# Shaping a nanobody against an MTTase N-terminal domain

Our target is the MTTase N-terminal domain of tRNA-2-methylthio-N(6)-dimethylallyladenosine synthase from Frankia alni.

Target sequence: RSYEVRTFGCQMNVHDSERLSGLLESAGYVPAPPGSEADVVVFNTCAVRENADNRLYGNLGQLVPVKKGHPGMQIAVGGCLAQKDRSTILDRAPWVDVVFGTHNLHRLPVLLERARH

Starting nanobody: EVQLVESGGGVVQPGGSLRLSCAASGFTFSITAMYWYRQAAGIERELIASILFYGDTDYVKSVKGRFTISRDNSENTMYLQMNSLRAEDTGLYYCAKLRPRWDDGVFLRPSWEYYWGQGTLVTVSS

Every structure and binding effect here is predicted by computation, not measured in a laboratory.

## CDR3 beside the target's Leu111

Our first candidate carries V106F, numbering sequentially along each chain. Owing to this mutation, the predicted complex weakens sharply. The binder's Val106 rests against the target's Asn104 and Leu111; with phenylalanine, the model cannot place the nanobody reliably. The ring may simply be too big.

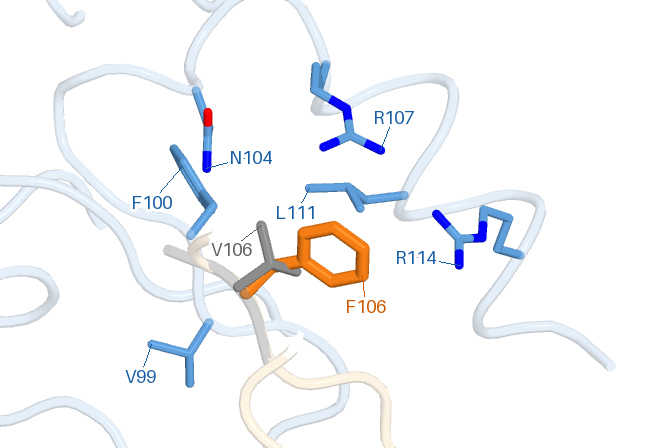
V106F near target Asn104 and Leu111, with the old side chain gray, the new one orange and target residues blue. Dashes in these pictures mark polar contacts in a single prediction; the discussion ignores those that don't recur across predictions.

Next comes L108W, which, per the model, probably impairs recognition of the target severely. The binder's Leu108 lies against target Val98, Leu111 and Arg114. Tryptophan yields no dependable arrangement, so again we might suspect bulk. We keep the starting design.

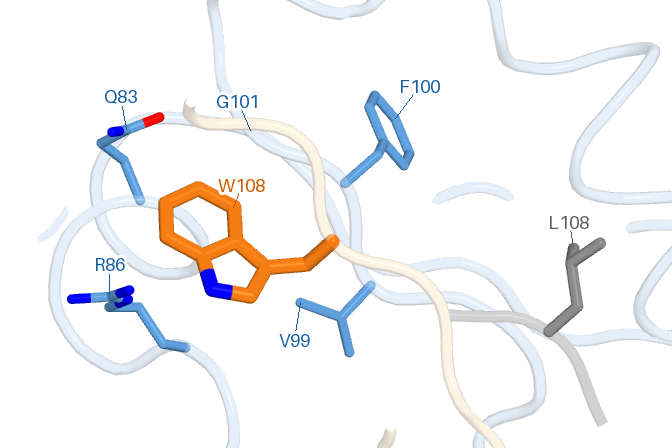
L108W, with the old binder overlaid on the new pose, near target Gln83, Arg86 and Phe100.

## Around the target's Leu90, Asp91 and Arg92

Now we pair T32Y in CDR1 with F53Q in CDR2. From what the model says, they likely diminish binding greatly. The original threonine touches target Asp91, and the phenylalanine target Arg92. The mutant's placement is uncertain, and we cannot blame either mutation alone.

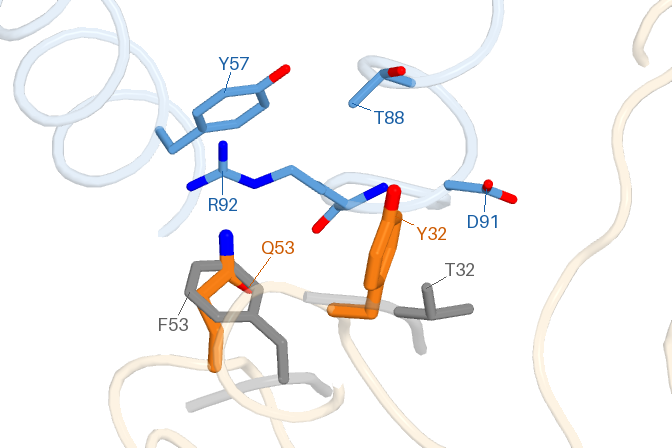
T32Y and F53Q near target Asp91 and Arg92.

Take I31D in CDR1 with F107Y in CDR3. In the prediction, this pair appears to improve binding. The binder's Ile31 only leans on target Arg92, whereas Asp31 adds a salt bridge and a backbone hydrogen bond. Its Tyr107 keeps phenylalanine's contacts with target Arg86, Ser87, Leu90 and Val99. The charge pairing is a plausible cause, though it is not isolated. Both mutations enter the best design so far.

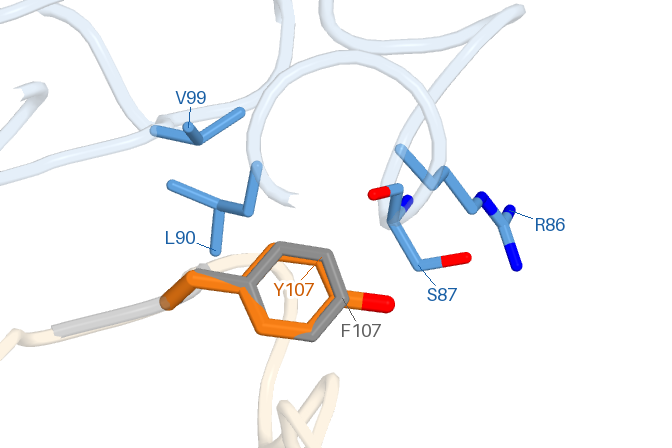
F107Y among target Arg86, Ser87, Leu90 and Val99.

## The middle of CDR3

What about D104W? It would seem to leave predicted affinity about where it was. The binder's Asp104 forms a salt bridge with target Arg107. Tryptophan gives that up but lies against target Val110 and Arg114, perhaps an even trade. We keep aspartate.

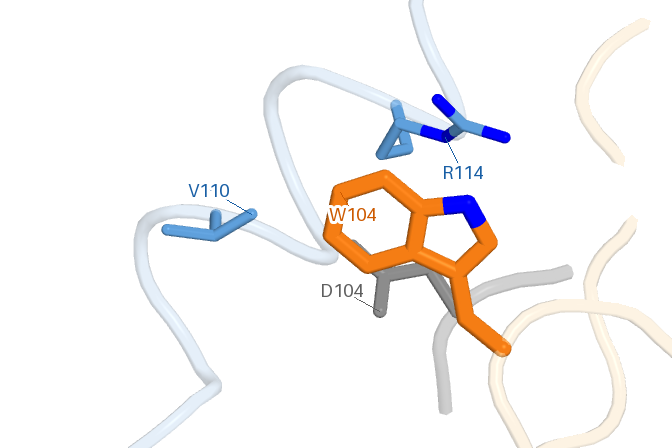
D104W, with the old binder overlaid on the new pose, near target Val110 and Arg114.

With Y107Q, the modelled complex stays about as stable as before. Glutamine loses the packing against target Arg86, Ser87 and Val99, yet still touches Leu90 and keeps the backbone hydrogen bond to Val99. That suggests the ring is dispensable, but without a gain, tyrosine stays.

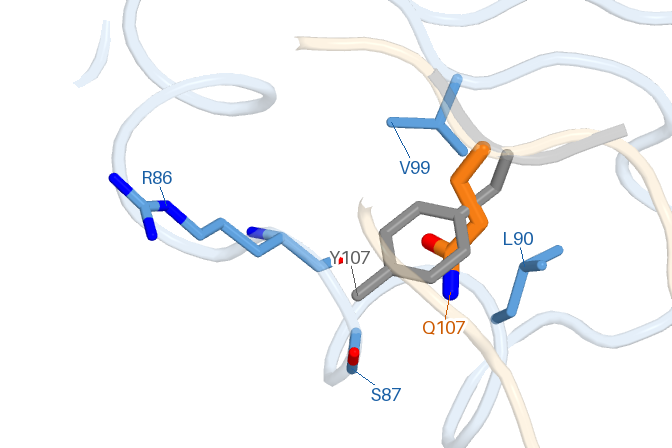
Y107Q beside target Arg86, Ser87, Leu90 and Val99.

## Around the target's Pro94

In CDR2, L52M probably leaves recognition intact, per the model. Leucine and methionine both sit against target Pro94 and Trp95, as we might expect of similarly sized hydrophobic side chains. Leucine is retained.

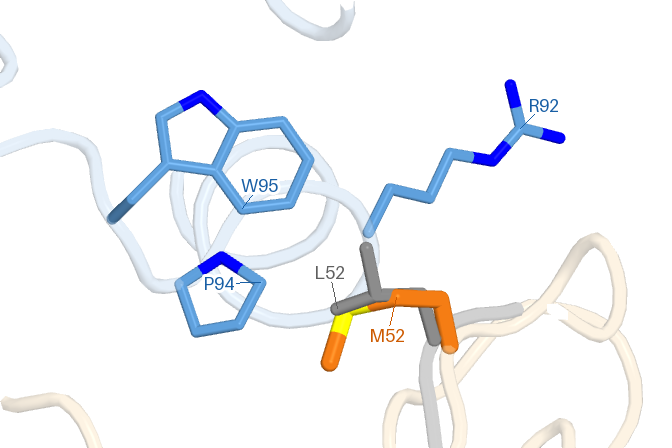
L52M beside target Pro94 and Trp95.

In CDR3, the model says L98R likely diminishes binding drastically. The binder's Leu98 touches target Pro94, and with arginine no convincing complex emerges. A long, charged side chain presumably fits poorly against that nonpolar ring.

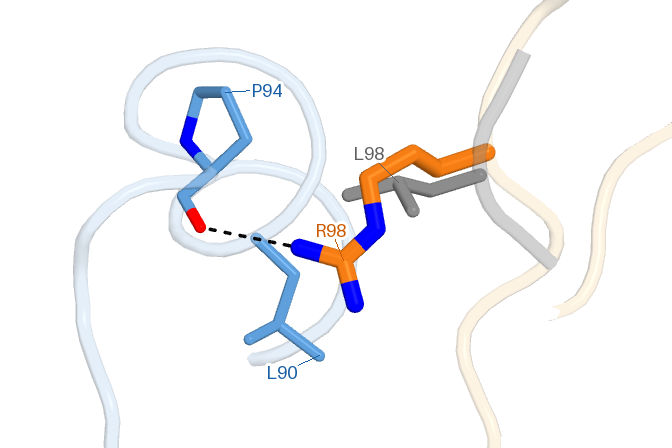
L98R near target Leu90 and Pro94.

## The CDR3 flanks and the target's charged patches

This candidate combines L108Y and R109H, which appear to impair modelled binding. At binder position 108, tyrosine loses leucine's contact with target Leu111, while touching Val98 and hydrogen bonding to Arg114. At 109, histidine keeps the hydrogen bonds to the target's backbone but loses arginine's salt bridge with target Asp97. Either loss could matter.

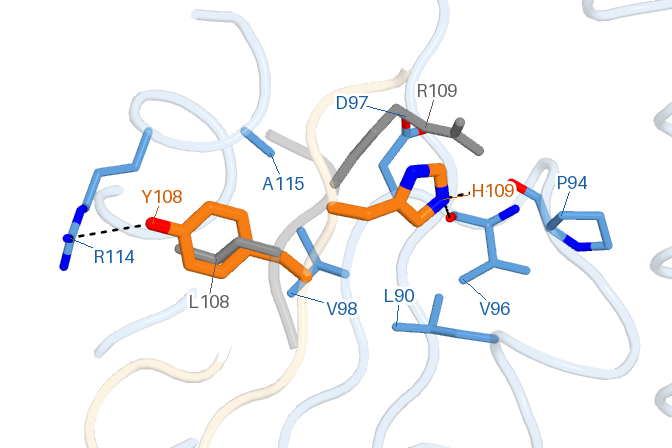
L108Y and R109H near target Asp97, Val98 and Arg114.

Consider D31R with F53E. It would seem that together they leave computed affinity roughly unchanged. The binder's Arg31 puts a positive charge beside target Arg92, where aspartate had a salt bridge, while its Glu53 replaces ring packing with a salt bridge to that same arginine. The bridge moves between loops, so the effects may cancel. Neither mutation is carried forward.

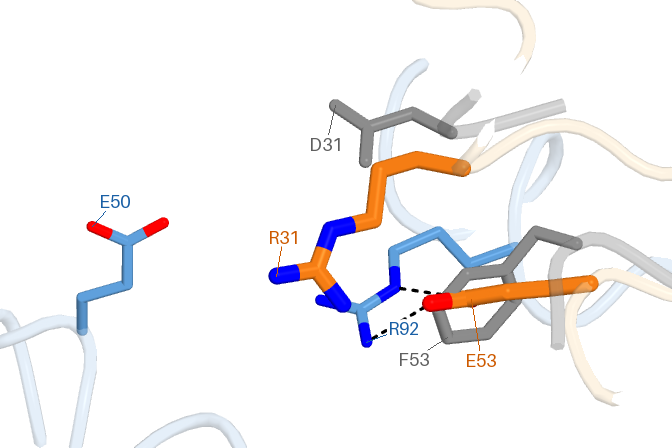
D31R and F53E with target Glu50 and Arg92.

Now F53Q comes with R109H. Owing to these mutations, the predicted complex weakens greatly. They remove the ring that meets target Arg92 and the arginine that pairs with target Asp97, and no trustworthy pose remains. We have seen each in another unfavorable pair, but neither alone.

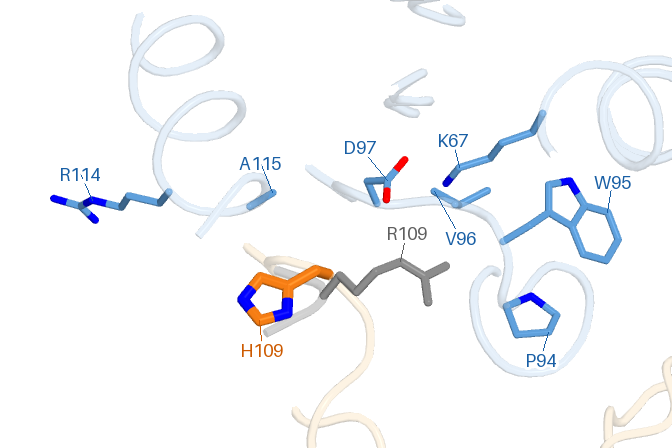
R109H near target Lys67, Pro94, Val96 and Asp97.

Then we have L108K with P110Y, which, per the model, probably impair recognition severely. In the best design so far, Leu108 touches target Leu111, Arg114 and Ala115, and the binder's Pro110 touches target Ala115 and His117. The new contacts are too uncertain to read. Lysine might be repelled by the target's Arg114, and losing proline might loosen the loop.

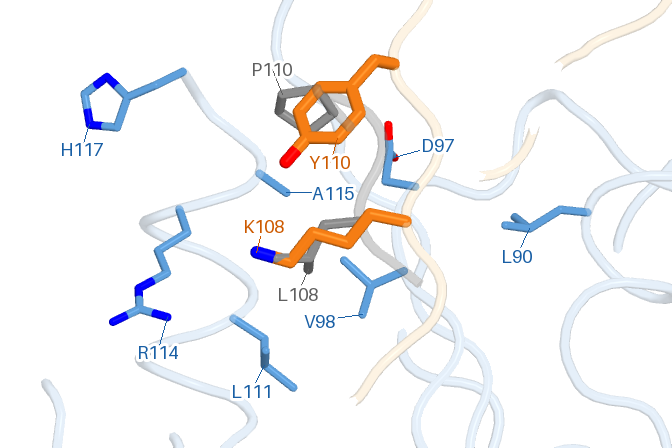
L108K and P110Y near target Leu111, Arg114, Ala115 and His117.

At the start of CDR3, we try K97Y. From what the model says, it likely diminishes binding by a wide margin. The binder's Lys97 forms a salt bridge with target Asp91, which neutral tyrosine cannot replace, and the nanobody no longer docks convincingly. We can infer that this charge pair matters.

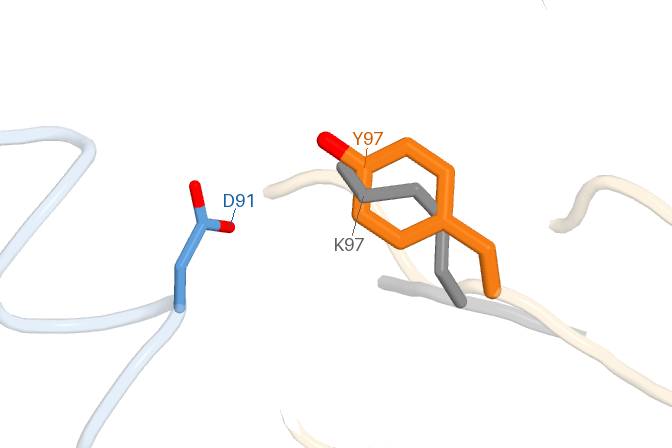
K97Y beside target Asp91.

## CDR3 between the target's Leu90 and Val99

Our next mutation is Y107I, which appears to improve predicted binding greatly. Isoleucine drops tyrosine's contact with target Arg86 but still meets Ser87, Leu90 and Val99, with the backbone hydrogen bond intact. The binder's Trp102 also regains contact with target Gln83 and Gly101.

Notice that glutamine restores those same tryptophan contacts without a gain, so they cannot be the whole explanation. More likely, a compact hydrophobic side chain suits the target's Leu90 and Val99 better than a polar amide or tyrosine's broad ring. Ile107 joins the best design so far.

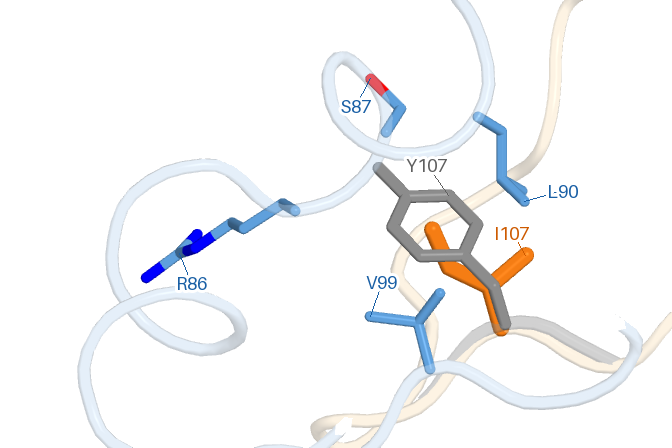
Y107I among target Arg86, Ser87, Leu90 and Val99.

## CDR2 along the target's Arg92 and Trp95

Turn to F53Y. It would seem to leave predicted affinity slightly higher. Both rings lie against target Arg92, and the added hydroxyl shows no new hydrogen bond, so the contacts do not explain this small gain. We carry Tyr53 forward.

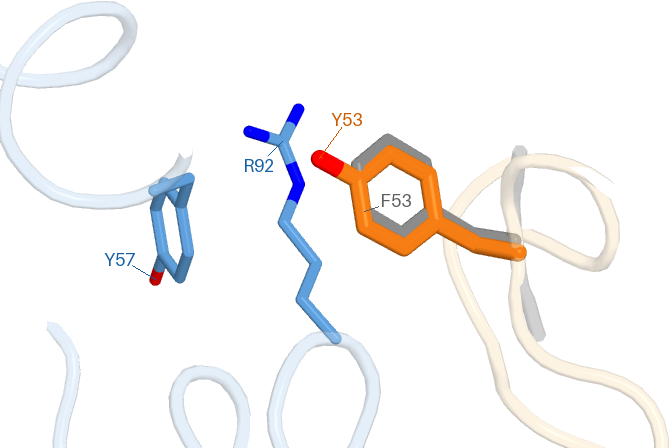
F53Y near target Tyr57 and Arg92.

Next door, with L52F, the modelled complex holds about as before. Phenylalanine covers target Pro94 and Trp95, just as leucine and methionine do, suggesting a patch that accepts several hydrophobic shapes. We stay with leucine.

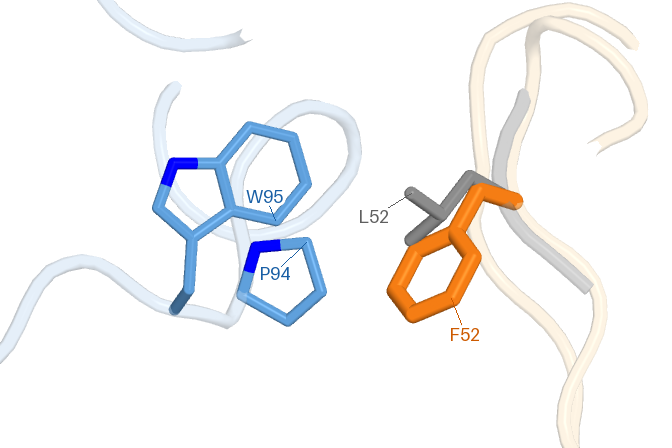
L52F beside target Pro94 and Trp95.

And Y53D? Per the model, it probably impairs recognition. Aspartate exchanges ring packing for a salt bridge with target Arg92, while the binder's Asp31 loses its salt bridge, hydrogen bond and packing there. The two aspartates may be competing for one arginine. Tyrosine stays.

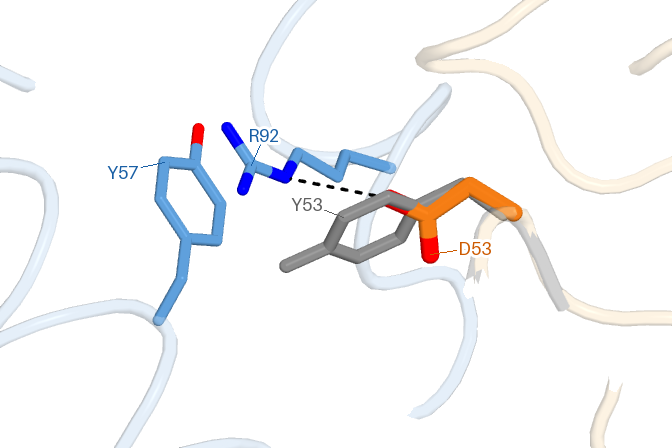
Y53D near target Tyr57 and Arg92.

## The whole interface

The best design overall carries I31D, F53Y and, by way of tyrosine, F107I. It is predicted to bind far better than the starting nanobody.

Final sequence: EVQLVESGGGVVQPGGSLRLSCAASGFTFSDTAMYWYRQAAGIERELIASILYYGDTDYVKSVKGRFTISRDNSENTMYLQMNSLRAEDTGLYYCAKLRPRWDDGVILRPSWEYYWGQGTLVTVSS

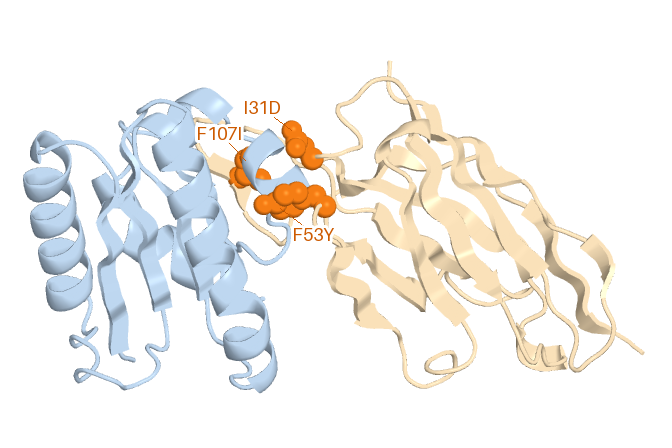
The final complex, with the target pale blue, the binder pale orange and side chains that differ from the start as orange spheres.

So what does this target want? The predictions favor a CDR3 that hydrogen bonds to the target's backbone at Asp97, Val99 and Gly101 and presents modestly sized hydrophobic side chains: isoleucine at binder position 107, valine at 106, and leucine at 98 and 108. They disfavor the large rings tried at 106 and 108, and arginine at 98.

Around that core, they favor matched charges: the binder's Lys97 with target Asp91 and, on evidence from paired mutations only, its Arg109 with target Asp97 and its Asp31 with target Arg92. With that aspartate in place, binder position 53 does best with an aromatic ring, tyrosine by a little, and a second aspartate is best avoided. Binder position 104 tolerates aspartate or tryptophan, and 52 accepts each hydrophobic side chain tried.